# Designing a minibinder against a DUF6314 family protein

The target is a DUF6314 family protein from Larsenimonas rhizosphaerae.

Target sequence: MHCQPEIDDWLTAIIECRQALLNTCRYRFEAHPGPGSHSGWSGTGEGTATPEQDATGTVVRLYETGTFIDNAGHQSITRNVFRFTHAAERISLHHERRGPLHPVWLFDLVADPLNARRLVTDTPHLCGDDRYSAALTLQRGNMQLDWHIQGPRKNEYLRYYYRTA

Starting binder sequence: MSEKQKEAIELMEKAAEDYLNGKISARELALIGYILAQEYGIKEVIVLVPKILKSSKEQIEEFKEFLKKLKQ

In silico complex, binder last:
Amino acid sequence: MHCQPEIDDWLTAIIECRQALLNTCRYRFEAHPGPGSHSGWSGTGEGTATPEQDATGTVVRLYETGTFIDNAGHQSITRNVFRFTHAAERISLHHERRGPLHPVWLFDLVADPLNARRLVTDTPHLCGDDRYSAALTLQRGNMQLDWHIQGPRKNEYLRYYYRTA
Amino acid sequence: MSEKQKEAIELMEKAAEDYLNGKISARELALIGYILAQEYGIKEVIVLVPKILKSSKEQIEEFKEFLKKLKQ
Repeated sequence: MHCQPEIDDWLTAIIECRQALLNTCRYRFEAHPGPGSHSGWSGTGEGTATPEQDATGTVVRLYETGTFIDNAGHQSITRNVFRFTHAAERISLHHERRGPLHPVWLFDLVADPLNARRLVTDTPHLCGDDRYSAALTLQRGNMQLDWHIQGPRKNEYLRYYYRTA
Repeated sequence: MSEKQKEAIELMEKAAEDYLNGKISARELALIGYILAQEYGIKEVIVLVPKILKSSKEQIEEFKEFLKKLKQ
């Protein structure tokens, strides 16, 4: 078996994430509260995810269109654009629902030293008293993105499943 | 060599110039080079990507000249 010389683990993880994004065609989303959450927000969503890359391939946008059903059964149409910027040793995630001129930074992901198929937040993103953390897991071209928002009144878990055709 | 491959090489040349001008790091140049070479099957560049991380600016100037010749 041949070893691939001089390619660092960070480059491999970032490239594998990029490839999984480009092969994505569907998403599923789950939200549930944890202990201590005052919101109690829960529900599921699903829909299509359409990747688009820039000229160098370092920026991939996922255009998501679908439906969300809360635990009371109410449906709503959702549209989201998530921008994944692949840079040295990290992937930056921004939300661009209001267009590319109004990105909202969410967090940065770096290769997990304990799991080569996983990227995790390097430092939790602090927004006021709330701490945002995330993990992205790669499995056979599929991608799972877990978010955790924890604060004095929040303990919210979100999970995205990105599937290939 | 296809037009898509020539365009990718031109983007690599620009990235190398950006590195030489201090606009991007060697790691960023290596990432761009790997992505474009892999995407468009430019095997000559794939073997050089690991060397980018250890290259002097003089060696990156040589890389730029290699890309120009490869494009021709």

All structures here are predicted, and each effect reflects a computed assessment of the interface rather than a measurement.

## Helix 3 and the start of helix 2

The first variant makes the substitution K51->N in helix 3 of the binder, and it underperforms the starting design in silico. K51 has no stable contact with the target, yet with asparagine in its place the binder cannot be positioned reliably. The contacts do not explain this, although asparagine is generally less suited to a helix than lysine. The starting design remains the baseline, the design on which the next variant is built and against which it is judged.

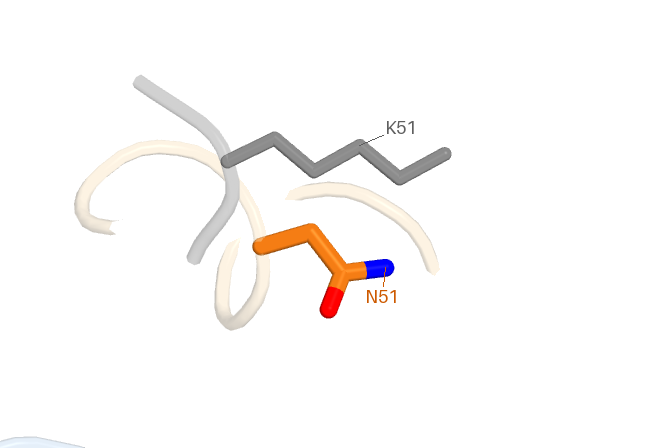
Close-up of K51->N, with the old side chain in gray and the new one in orange; target residues, blue in other close-ups, are too distant to appear. Each close-up shows one of several predicted models, with close polar atoms joined by dashes; only those that persist from model to model count as bonds in the text.

With R27->K in helix 2, predicted affinity increases greatly. R27 rests against the target's W10 and E89 and forms a salt bridge with E89. Lysine keeps these interactions and also meets target A88. Both side chains are positive, so the gain probably comes from shape: the slim lysine may fit here better than arginine with its broad guanidinium group. This variant becomes the baseline.

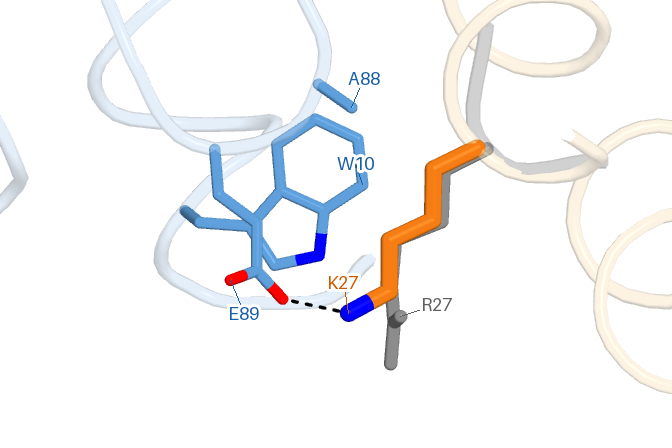
R27->K beside target residues W10, A88 and E89.

At the same position, K27->M sends computed binding sharply down. Lysine's contacts with target W10, A88 and E89 give way to a complex with no dependable geometry. Methionine is also long and flexible, but it cannot form a salt bridge, which suggests that the charge opposite E89 matters as well as the shape. K27 stays.

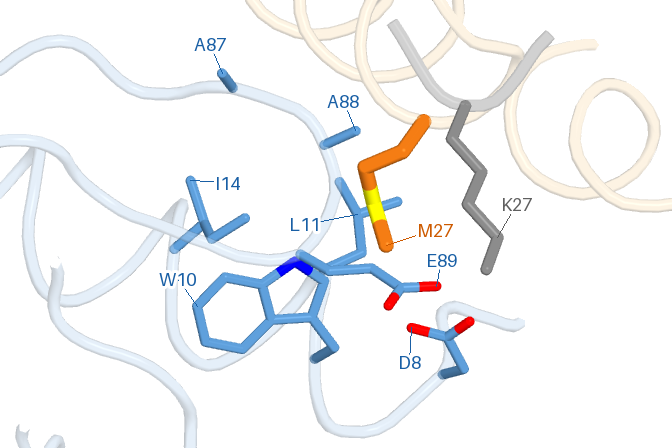
K27->M with surrounding target residues, including W10, L11, A88 and E89.

## The middle of helix 2

The substitution L31->Q is predicted to weaken binding severely. Binder L31 nestles against target L11, H86 and A87, whereas the glutamine variant has no clearly defined binding mode. A likely reason is that a polar amide gives up contact with water and gains little in this largely nonpolar patch. The baseline is unchanged.

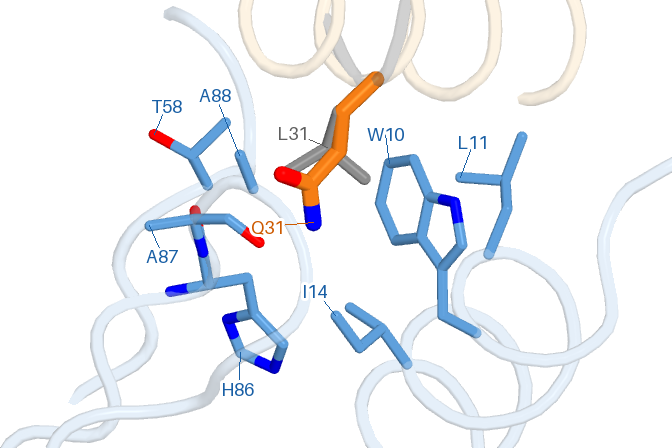
L31->Q, overlaid on the earlier design's pose, near target residues including L11, H86 and A87.

The next variant combines L11->R in the binder's helix 1 with L31->I, and predicted affinity decreases greatly. In the baseline, binder L11 touches target A55, while L31 covers target L11, H86 and A87. After the change, the binder's placement is uncertain. Arginine brings charge to a nonpolar contact, and isoleucine branches closer to the backbone than leucine. Either could be responsible, and neither is kept.

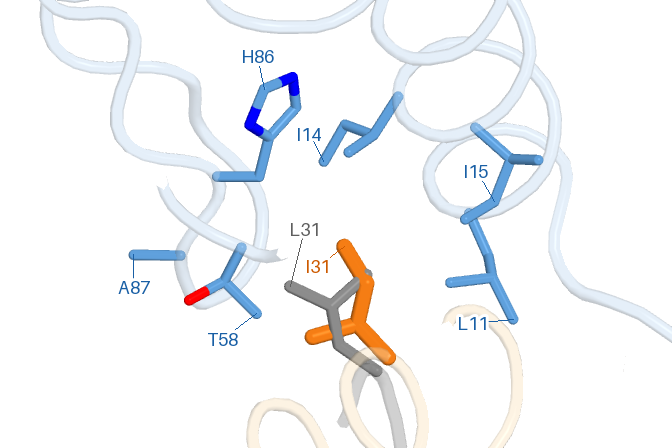
L31->I among target residues L11, I14, I15, T58, H86 and A87.

Computed binding goes down with Y34->W. The tyrosine lies against target I7 and I15, and the tryptophan meets the same residues, so the contacts offer no clear explanation. The larger ring may simply fit this surface less well. Y34 is retained.

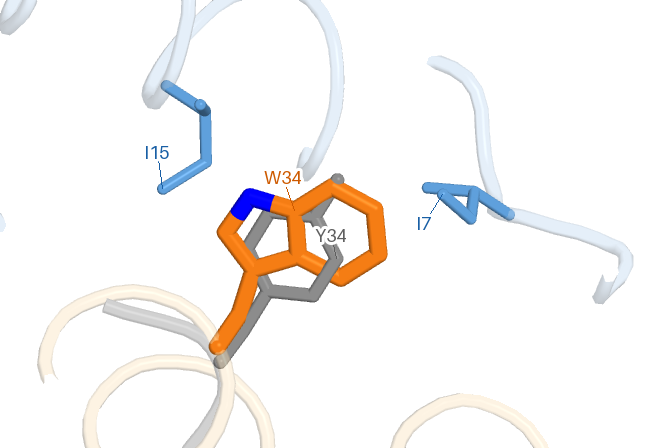
Y34->W next to target residues I7 and I15.

## The acidic residues of helix 2 and their surroundings

Pairing E28->D in helix 2 with S55->A in a binder loop gives a variant that outperforms the baseline in silico. E28 leans on target A88, while the shorter aspartate forms a hydrogen bond to that residue's backbone. Binder position 55 has no lasting target contact as either serine or alanine. The hydrogen bond is a plausible source of the gain, but the substitutions are not tested separately. Both are carried forward.

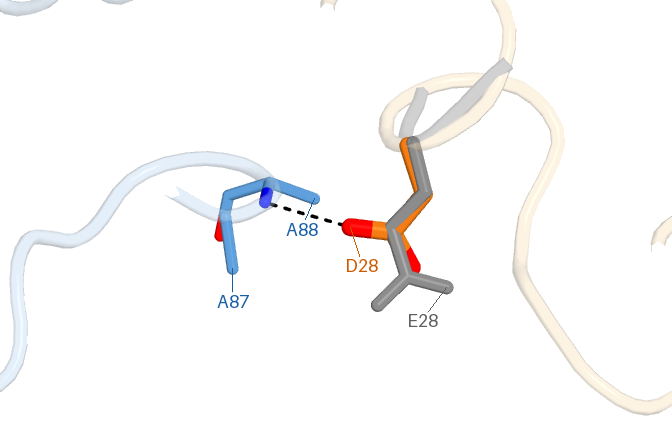
E28->D alongside target residues A87 and A88.

At the other end of helix 2, E39->D is predicted to strengthen binding. E39 forms a salt bridge with target R18 and a hydrogen bond to target Q53. Aspartate keeps the salt bridge and gives up the hydrogen bond, so a better design need not have more interactions. Perhaps the shorter side chain sacrifices less freedom of movement when it pairs with R18. D39 joins the baseline.

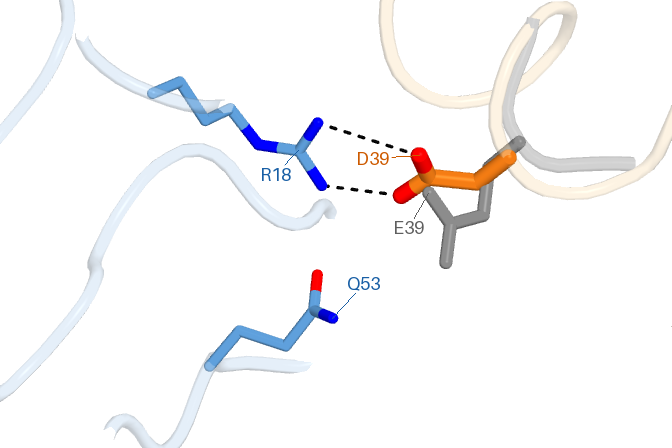
E39->D with target residues R18 and Q53.

A variant carrying D28->H, I35->A and V47->L underperforms in silico by a wide margin. In the baseline, D28 bonds to the backbone of target A88, I35 sits among target I15, R18, G57 and T58, and V47 in helix 3 just grazes target P5. No trustworthy arrangement emerges for the variant. Alanine would leave much of the isoleucine's space empty, and histidine might break the backbone bond, but the loss cannot be assigned to any one substitution. All three are discarded.

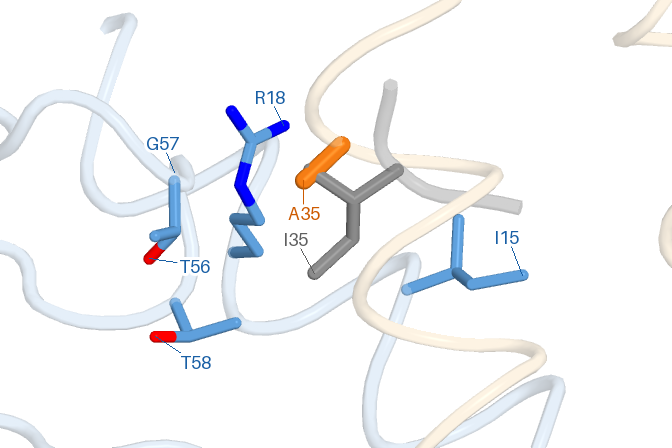
I35->A facing target residues I15, R18, T56, G57 and T58.

## Helix 3 and the target's N-terminal helix

Predicted affinity increases when V49->I in helix 3, S56->N in the following loop and E61->K in helix 4 are made together. V49 only brushes target I7 and L11, and I49 makes similarly light contact with target L11 alone. Binder positions 56 and 61 have no consistent partner on the target before or after.

The new contacts appear at unchanged binder residues: D28 now presses against target A88, and L53 against target W10. This suggests a small adjustment in how the binder sits, though which substitution causes it is unknown. All three enter the baseline.

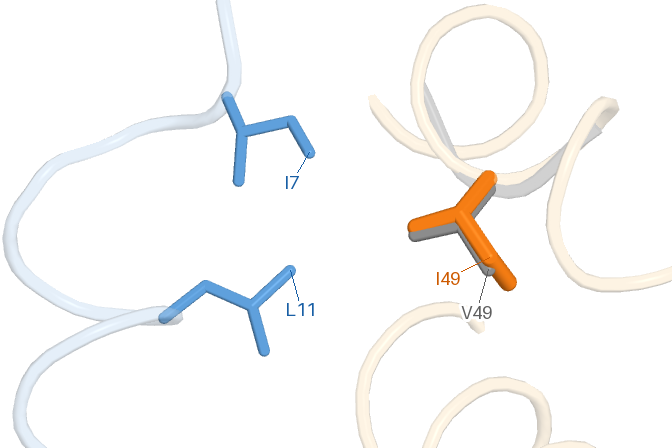
V49->I near target residues I7 and L11.

With L53->Y, computed binding goes down steeply. The leucine contacts target W10, whereas the tyrosine lies against target D8 and L11 and forms a hydrogen bond to D8. Meanwhile, binder K27 loses its close packing with target A88 and E89, as does D28 with A88. The bulkier ring appears to gain its own contacts at the expense of those on helix 2. The baseline keeps L53.

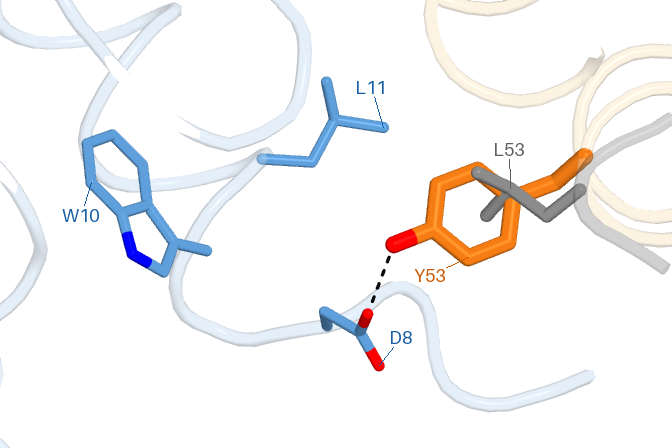
L53->Y with target residues D8, W10 and L11.

## Along the binding face of helix 2

The single substitution I35->N greatly decreases predicted affinity. Isoleucine fits against target I15, R18, G57 and T58. Asparagine still touches R18 and forms hydrogen bonds to the backbone of target T56 and G57, but it no longer reaches I15. Binder L31 also loses target I15, and L53 shifts from target W10 to L11. The polar bonds apparently cannot make up for the lost nonpolar packing, and I35 stays.

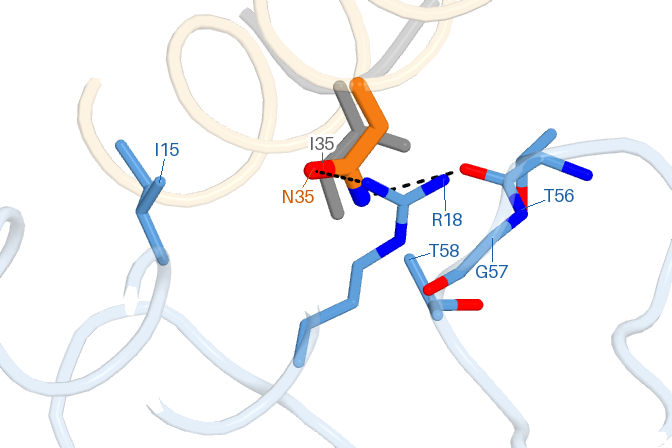
I35->N among target residues I15, R18, T56, G57 and T58.

Together, L31->K and Y34->P are predicted to weaken binding drastically. In the current baseline, L31 contacts target L11, I15, H86 and A87, and Y34 also rests on I15. The variant cannot be placed on the target with any certainty. Lysine would bury a charge in a nonpolar patch, and proline would interrupt the backbone hydrogen bonding of helix 2. Either or both could account for the result, and neither is adopted.

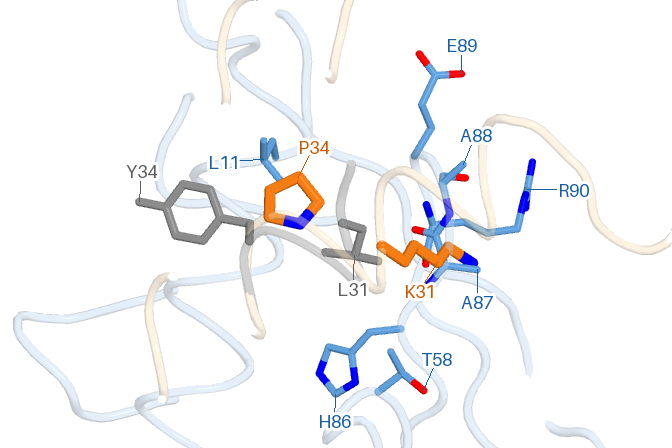
L31->K and Y34->P, overlaid on the earlier design's pose, with target residues including L11, T58, H86 and A87.

Made on the present baseline, Y34->W underperforms heavily in silico. Tyrosine now touches only target I15, while tryptophan reaches both I15 and target L11. However, binder D28 loses its packing against target A88, and L53 loses target W10. The larger ring may nudge the binder out of the fit that arrived with the substitutions at 49, 56 and 61, which could explain why it costs more here than before. Y34 is again retained.

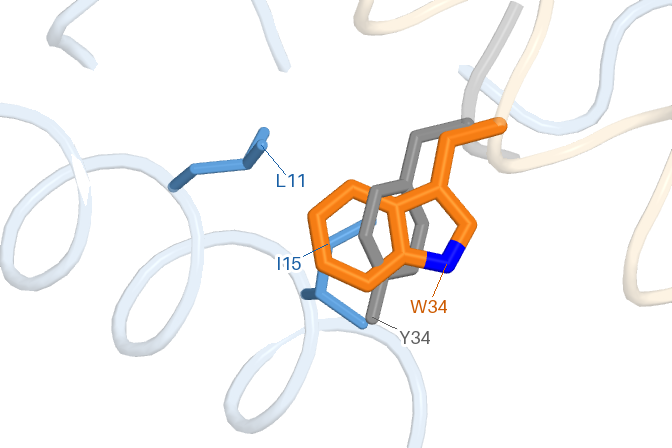
Y34->W beside target residues L11 and I15.

Combining K27->R, D28->V and L36->T drives computed binding far down. In the baseline, K27 engages target W10, A88 and E89, D28 bonds to and rests on A88, and L36 lies against target T56. The variant has no convincing bound orientation. Arginine has already compared poorly with lysine at position 27, valine's side chain cannot form a hydrogen bond, and both valine and threonine tend to be less comfortable in helices than leucine. Their separate effects are unresolved, and the baseline stands.

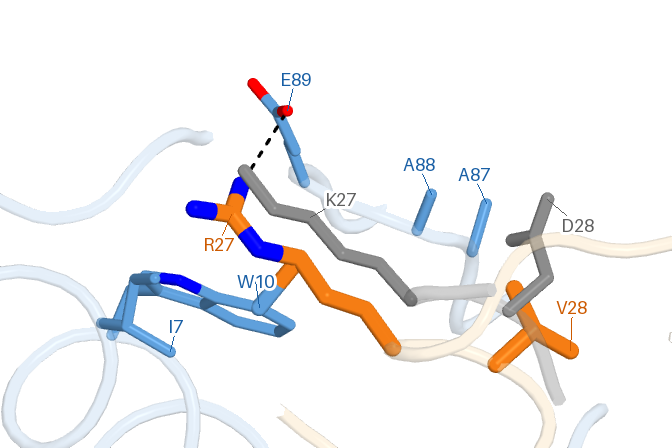
K27->R and D28->V with target residues I7, W10, A87, A88 and E89.

Predicted affinity decreases with L36->Y. Tyrosine preserves the leucine's contact with target T56 and adds a hydrogen bond to its backbone. Elsewhere, binder L11 parts from target A55, and K27 and D28 no longer pack against target A88. As at positions 34 and 53, a larger aromatic side chain seems to disturb the fit some distance away. L36 is kept.

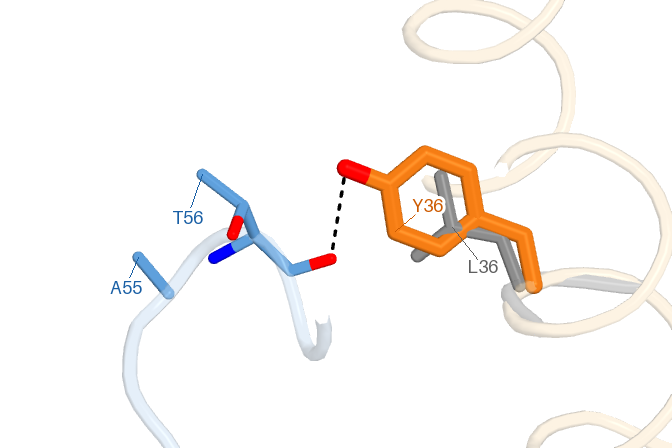
L36->Y next to target residues A55 and T56.

## The whole interface

The best design is the baseline established by V49->I, S56->N and E61->K, which also carries R27->K, E28->D, S55->A and E39->D. Its predicted affinity is far higher than that of the starting design, and its interface is modelled with confidence.

Final binder sequence: MSEKQKEAIELMEKAAEDYLNGKISAKDLALIGYILAQDYGIKEVIVLIPKILKANKEQIKEFKEFLKKLKQ

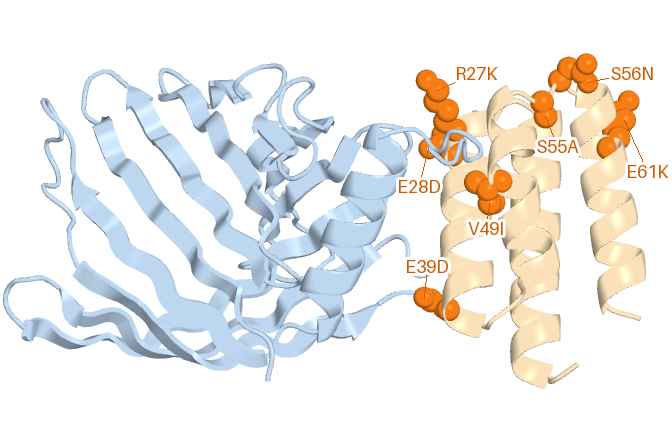
The final complex, with the target in pale blue, the binder in pale orange and the side chains that differ from the start as orange spheres.

Against this target, the predictions favor a helix with a nonpolar middle and charged ends. In the middle, binder L31 covers target L11, I15, H86 and A87, while I35 fits among target I15, R18, G57 and T58. Both positions favor aliphatic side chains over polar amides. Beside them, tyrosine is preferred to tryptophan at 34, against target I15, and leucine to tyrosine at 36, against target T56.

At one end of the helix, position 27 favors lysine over arginine or methionine, pairing with target E89 while lying against W10 and A88. At the other, position 39 favors aspartate over glutamate opposite target R18. Aspartate at 28 supplies a hydrogen bond to the backbone of target A88, although its benefit is seen only alongside another substitution. Nonpolar contacts complete the rim, with binder L11 on target A55, P50 on target I7 and L53 on target W10.

The predictions argue against polar replacements at 31 and 35, removing the charge at 27, asparagine at 51, and larger aromatic side chains at 34, 36 and 53. They favor side chains that preserve the fit of the whole interface over those that gain a local hydrogen bond while loosening the packing elsewhere.